# Fitting a nanobody to an HMA domain

The target, an HMA domain-containing protein from a Pseudomonadota bacterium: MRAVVIAISGMNNAAVARSVRSALELIRGVQDVEVRPQSAEAHVRFDPELVDDWQLCRAVQAVGCRGELRT

The starting nanobody: QVKLQQSGGGLVQPGGSLRLSCAASESLGSINAMGWYRQAPGNQRELVATINTAGNPLYADSVKGRFTISRDNAKNTVYLQMNNLEPGDTAVYYCNLFGVFADGRPAEYWGQGTQVTVSS

Co-folded model of the target and the binder:
């Protein structure tokens, strides 16, 4: 298991935050997602054999937000 | 396996315009985005623009106001209109498709690249 923090720009309301959470939770290998709108972050635990951290950022982009990995 | 067919590109003068197209051979699930990355010699591949199925675009700061991305979902095709081109836009442009299948498997596909050269 690995954990990453994704800084998220454009997450401006609860509906967008739910979309980010749902997109990340859909991905096989993602175990836990915590979306923190106050700090504009998503905290994700995942199995690195099934998904990589860059793919998590691309899922955030597919929702329409800008995501950047922090570790 | 999804294939990406790129078209467009070439040589233009500074201030010129080009239009890139990229067609995917099939649609992915509802969570996907298509777009372009670019790579100049000696540099890392960088985001240019993406657009999701809802039509929400995301642009790199260096291209905002000059480039416009659009998408035709019925044709699985994405378009990049590049205006007011500068020598710094010279790169190989790679079409990208990212998506998540209904079973949760993430997938990513790349085109073979097309050269864009901005030079007098």
């Amino acid at each position: 298991m690995r954990a990453v923090v994704i800084a998220i720009s454009g997450m401006n309301n609860a509906a967008v935050a739910r979309s980010v959470r749902s997109a990340l939770e859909l991905i096989r290998g993602v175990q836990d997602v915590e979306v923190r709108p106050q700090s504009a972050e998503a905290h994700v635990r995942f199995d690195p054999e099934l998904v990589d951290d860059w793919q998590l950022c691309r899922a955030v982009q597919a929702v329409g937000c800008r995501g950047e990995l922090r570790t | 396996q999804v294939k990406l067919q790129q078209s467009g590109g070439g040589l233009v003068q500074p201030g010129g315009s080009l239009r890139l197209s990229c067609a995917a051979s099939e649609s992915l699930g509802s969570i996907n985005a298509m777009g372009w990355y670019r790579q100049a010699p000696g540099n890392q591949r960088e985001l240019v623009a993406t657009i999701n199925t809802a039509g929400n675009p995301l642009y790199a700061d260096s291209v905002k106001g000059r480039f416009t991305i659009s998408r035709d979902n019925a044709k699985n095709t994405v378009y990049l209109q590049m205006n007011n081109l500068e020598p710094g836009d010279t790169a190989v442009y790679y079409c990208n498709l990212f998506g998540v299948f209904a079973d949760g498997r993430p997938a990513e596909y790349w085109g073979q690249g097309t050269q864009v050269t901005v030079s007098s």

The site spans the target's helical residues Ala23, Leu26 and much of Gln55 to Val63, plus neighboring loops and Arg66 on a strand. Numbering is sequential along each chain, with no antibody scheme applied.

All structures here are computer models, and all binding effects are predicted from them, not measured. Each step mutates the working design, the best binder so far, and is compared with it.

## CDR3 and the helical face

Step 1 is F98L. The binder's Phe98 lies against the target's Gln55, Arg58 and Ala59. Swap in leucine and the predicted binder ends up far weaker, with no reliable docking. A smaller side chain probably cannot cover this stretch of helix as the flat ring does.

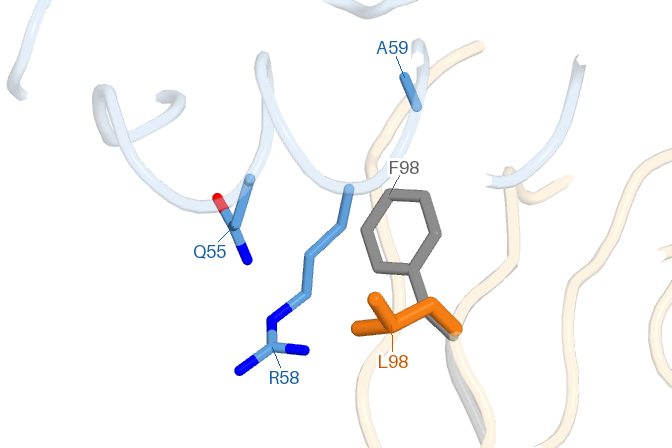
F98L overlaid on the earlier pose near Gln55, Arg58 and Ala59, with the old side chain gray, the new one orange and target residues blue. Dashes in these pictures mark polar contacts in a single prediction; some don't hold up in repeat predictions, and the text doesn't count them.

Step 2, I31W+F98D+E108W, replaces Phe98, Ile31 (touching target Ala23) and Glu108 (salt-bridged to target Arg58). The predicted verdict is a large setback, and the pose is uncertain. Losing both ring and salt bridge could explain it.

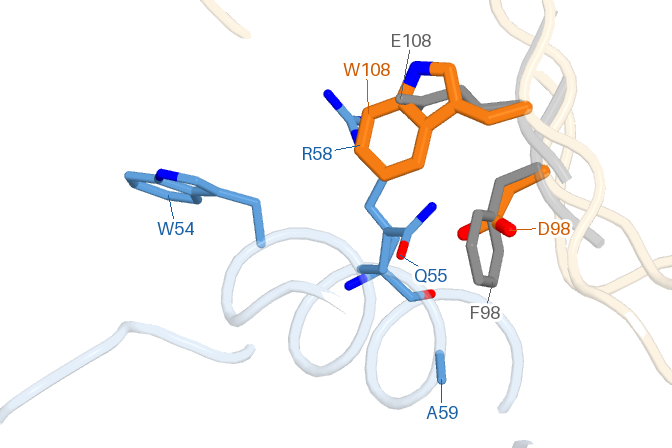
F98D+E108W overlaid near target Trp54, Gln55, Arg58 and Ala59.

Step 3 is I31F+N52D+N56F+P106A. Besides Ile31, it changes Asn52, which hydrogen-bonds to the target's Ala62 and Val63 backbone, Asn56, which grazes its Val63 and Gly64, and Pro106, which meets its Ile27, Val51 and Gln55. Edited this way, the nanobody is expected to bind less strongly, and its placement is unclear. Aspartate lacks asparagine's hydrogen-bond donor, one possible cause among several.

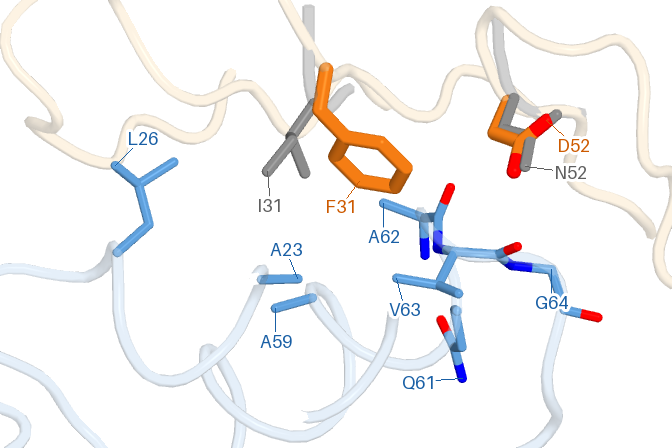
N52D+I31F overlaid near target Ala23, Leu26, Ala62 and Val63.

Step 4, V100I, enlarges a residue resting on the target's Leu26 and Ile27. Following this mutation, the complex shows improved predicted binding. Ile100 keeps the same partners, and its extra carbon probably fills the greasy patch more snugly. V100I joins the working design.

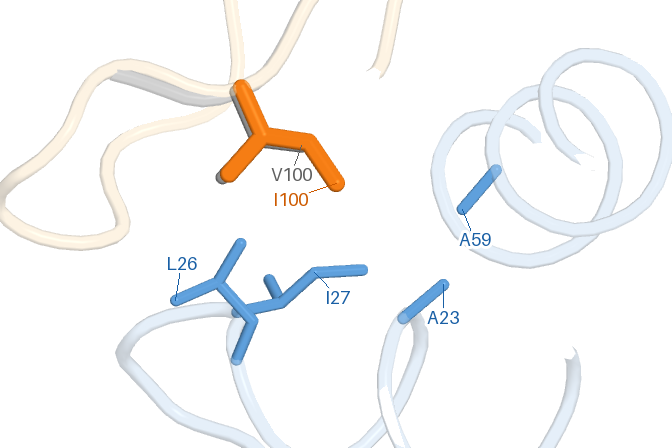
V100I beside target Ala23, Leu26, Ile27 and Ala59.

Step 5 is N32E+F98W+G104F+E108W. Asn32 brushes target Ala62, Gly104 pairs backbone to backbone with target Arg28, and Phe98 and Glu108 both contact target Arg58. With these introduced, computed affinity falls sharply and no dependable pose emerges. Three bulky rings may crowd the interface.

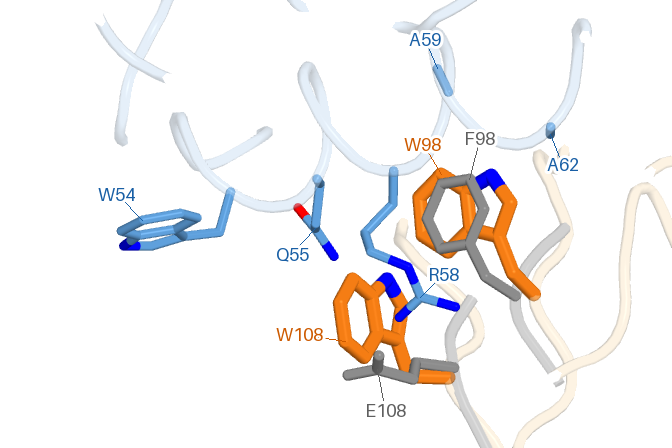
F98W+E108W overlaid near target Trp54, Gln55, Arg58 and Ala59.

Step 6, P106V, changes the proline now touching the target's Ile27 and Gln55. Swap in valine and predicted binding stays about the same. Val106 keeps those contacts, presumably because it is similarly compact and nonpolar. Elsewhere, Leu58 reaches target Arg66 and Ile100 reaches target Ala59. The working design keeps proline.

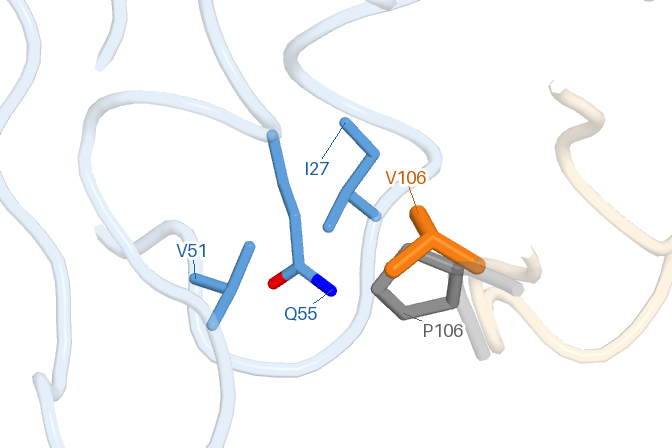
P106V beside target Ile27, Val51 and Gln55.

## The flanking contacts

Step 7 is T50N+L58Q+I100Y+G104F. Thr50 touches the target's Gln61, Leu58 its Gln61 and Cys65, Ile100 its Leu26 and Ile27, and Gly104 its Arg28 backbone. The forecast is a major setback, without a trustworthy pose. Tyrosine may be too big for the patch, or phenylalanine may distort the loop.

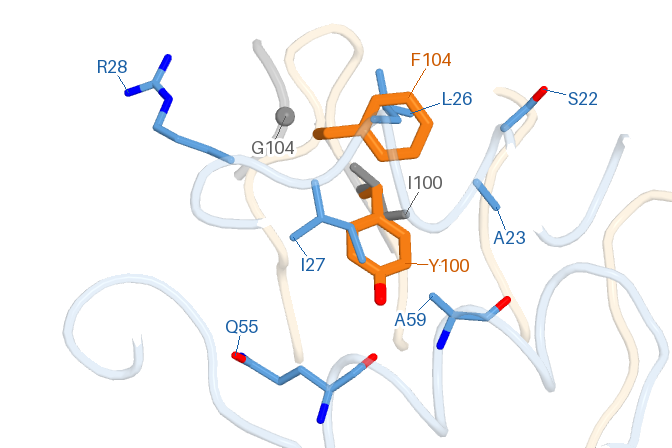
I100Y+G104F overlaid near target Leu26, Ile27 and Arg28.

Step 8, I31M+T50V+P106K, alters residues touching the target's Ala23, Gln61 and Ile27/Gln55, respectively. This binder is predicted to hold the target much less strongly, and its docking is unresolved. A charged lysine beside nonpolar Ile27 is a plausible culprit, though it is not tested alone.

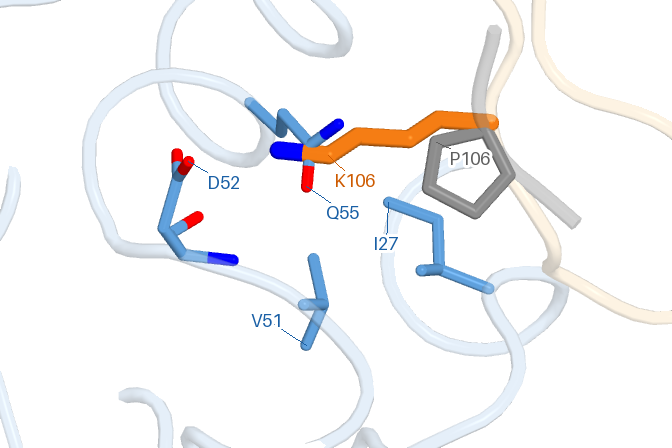
P106K overlaid near target Ile27, Val51, Asp52 and Gln55.

Step 9 is I31M+L58F+D103N+G104F. Ile31 sits by target Ala23 and Leu58 by target Gln61 and Cys65. Asp103 and Gly104 hydrogen-bond to target Arg28, and Asp103 also salt-bridges it. Following these mutations, modelled binding is badly impaired and the pose unreliable. Disturbing both Arg28 partners may loosen CDR3.

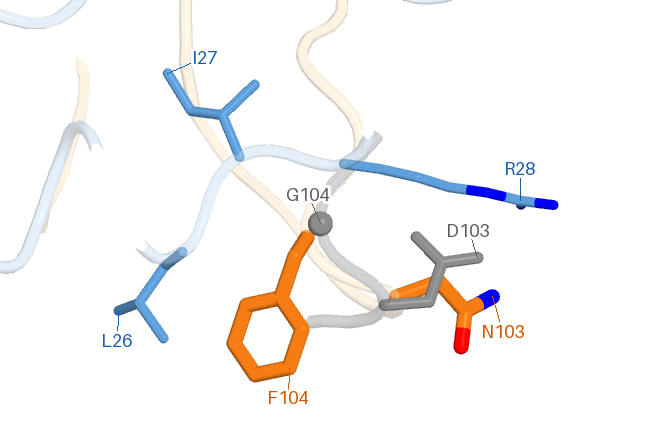
G104F+D103N beside target Leu26, Ile27 and Arg28.

Step 10, I31G+N52D+G99R, changes Ile31 by target Ala23, Asn52 by target Ala62 and Val63, and Gly99, which has no lasting contact. Predicted affinity drops steeply, with no convincing placement. Asn52's hydrogen bonds are again a suspect, as is the bulk of arginine.

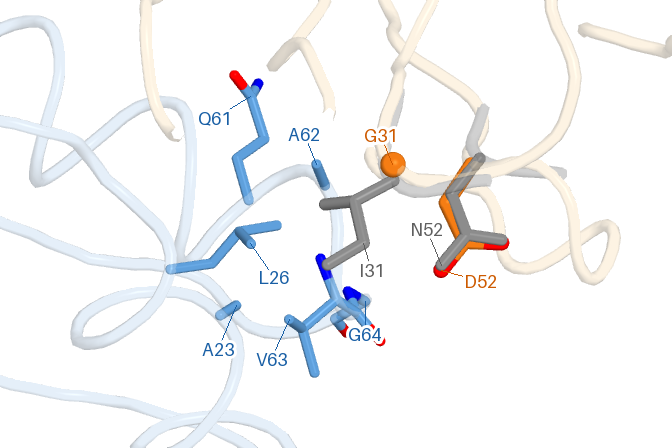
N52D+I31G overlaid near target Ala23, Ala62 and Val63.

Step 11 is T50L+F98D+I100Q+P106Y. Thr50 meets target Gln61, while the three CDR3 residues cover the surface around target Ile27 and Gln55. Swap these in and the modelled binder ends up far weaker, its pose undetermined. Polar groups at 98 and 100 probably undo the nonpolar packing.

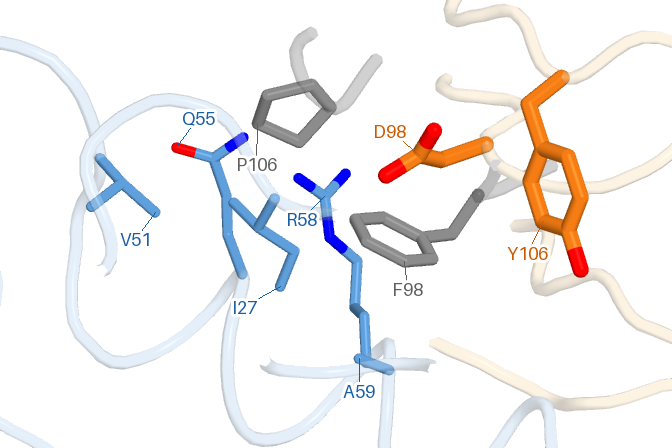
F98D+P106Y beside target Ile27, Val51, Gln55, Arg58 and Ala59.

## Along the helix toward Arg66

Step 12 is S30G+A33V+L58Q+E108D. Ser30 has no regular partner, Ala33 touches the target's Ala62, Leu58 its Gln61 and Cys65, and Glu108 its Arg58. The predicted verdict is an improvement, and all four mutations enter the working design.

Val33 spreads across the target's Arg58, Gln61 and Ala62. Gln58 hydrogen-bonds to the target's Gly64 backbone and lies along Cys65 and Arg66. Asp108 keeps the salt bridge and adds a hydrogen bond to target Gln55, while Gly30 makes no steady contact. Meanwhile, Ile31 shifts from target Ala23 to Ala62, and Asp103 loses its salt bridge. The added packing and hydrogen bonds probably outweigh the losses, but no single mutation can claim the credit.

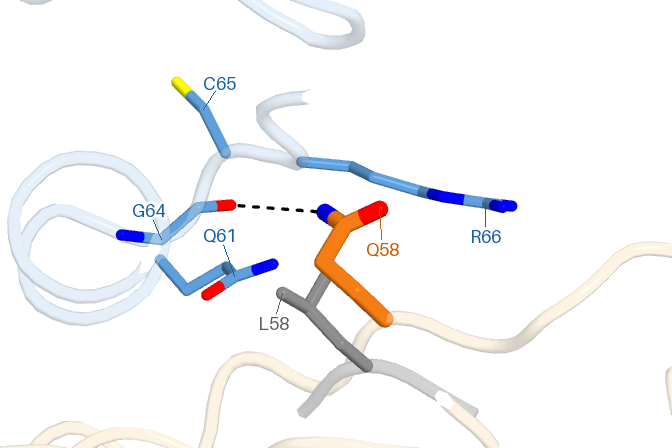
L58Q beside target Gln61, Gly64, Cys65 and Arg66.

## CDR3 beside Arg28

Step 13, R105I, removes a positive charge close to the target's positive Arg28. Edited this way, the nanobody is expected to bind much less strongly. Ile105 only skims Arg28. Relieving repulsion sounds helpful, and the contacts do not explain the loss.

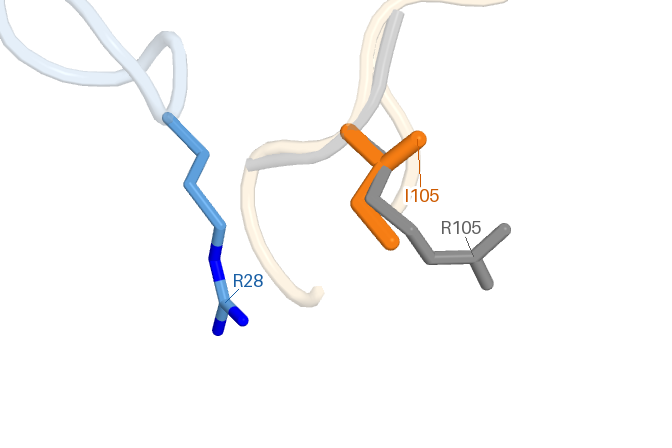
R105I beside target Arg28.

Step 14 is G99V+R105I+P106V. Gly99 has no steady partner, Arg105 sits near the target's Arg28, and Pro106 touches its Ile27, Val51 and Gln55. Following these mutations, predicted binding improves, and the working design takes all three.

Val99 stays out of steady contact, Ile105 skims target Arg28, and Val106 rests on target Ile27 and Val51. Ile100 gains target Ala59, though Ile31 leaves target Ala62 and Asn96 loses a hydrogen bond to target Arg58. Since R105I alone scores poorly and P106V was neutral in an earlier background, the loop's residues may act together, perhaps by changing its shape.

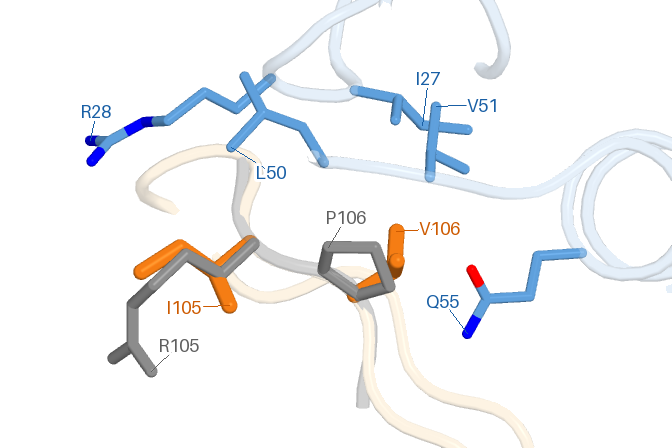
P106V+R105I beside target Ile27, Arg28, Leu50, Val51 and Gln55.

## The CDR2 edge and the central helix

Step 15, T53V+A54G+P57A, changes CDR2 residues with no consistent target contact. Computed affinity holds roughly steady. The replacements also stay clear of the target, which likely explains the indifference, although framework Tyr37 gains a hydrogen bond to target Gln61. The working design is unchanged.

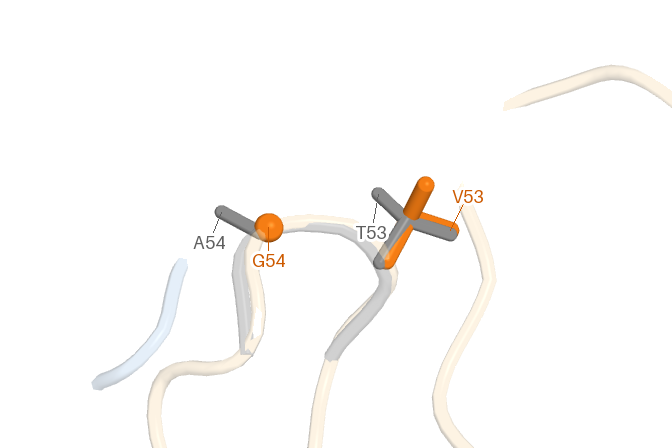
T53V+A54G, with no target residue close enough to draw.

Step 16 is V33I+F98Y+I105R. Val33 touches the target's Gln61 and Ala62, Phe98 its Gln55, Arg58 and Ala59, and Ile105 grazes its Arg28. Swap these in and the predicted binder ends up much weaker, so they are dropped.

All three keep their neighbors, and Tyr98 even hydrogen-bonds to the target's Gln55 backbone. However, Gln58 trades its bond to target Gly64 for one to Cys65, and Asp61 loses a salt bridge with target Arg66. Larger side chains may nudge the nanobody out of register, but the cause is not isolated.

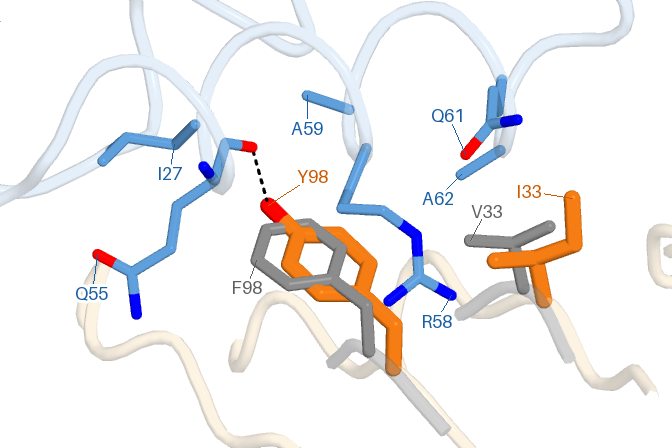
F98Y+V33I beside target Gln55, Arg58, Ala59, Gln61 and Ala62.

## What this target wants

The best design comes from step 14 and carries S30G+A33V+L58Q+G99V+V100I+R105I+P106V+E108D. It has a confidently modelled interface and is predicted to bind far better than the start.

Its sequence: QVKLQQSGGGLVQPGGSLRLSCAASESLGGINVMGWYRQAPGNQRELVATINTAGNPQYADSVKGRFTISRDNAKNTVYLQMNNLEPGDTAVYYCNLFVIFADGIVADYWGQGTQVTVSS

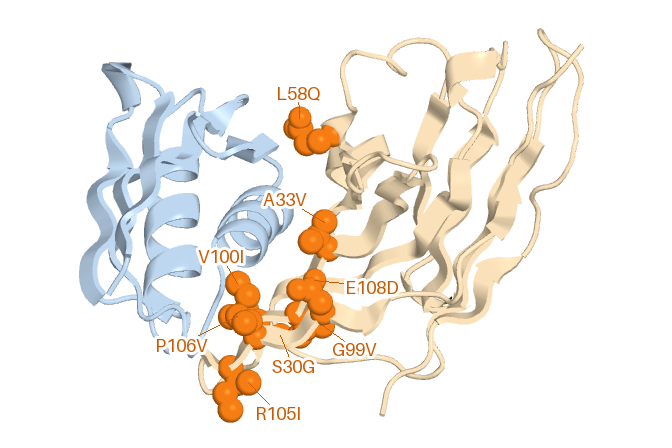
The final complex, with the target pale blue, the binder pale orange and side chains that differ from the start as orange spheres.

The predictions favor a closely fitted nonpolar center: Phe98 over the target's Gln55, Arg58 and Ala59, Ile100 on its Leu26 and Ile27, and compact valines at binder positions 33 and 106.

Around that center, they favor polar anchors. Asn52 and Gln58 bond to the target's backbone from Ala62 to Gly64, and the backbones of Asp103 and Gly104 hold its Arg28. Tyr59's backbone and Asp61's charge engage target Arg66, while acidic Asp108 meets target Arg58 and Gln55.

They argue against replacing Phe98, since every variant that does so fares much worse. Bulky rings at 104 or 108 and aspartate at 52 also look unpromising, though these are tested only in combinations. Finally, the predictions favor judging CDR3 mutations together, because Ile105 appears useful or tolerated only alongside changes to its neighbors in the loop.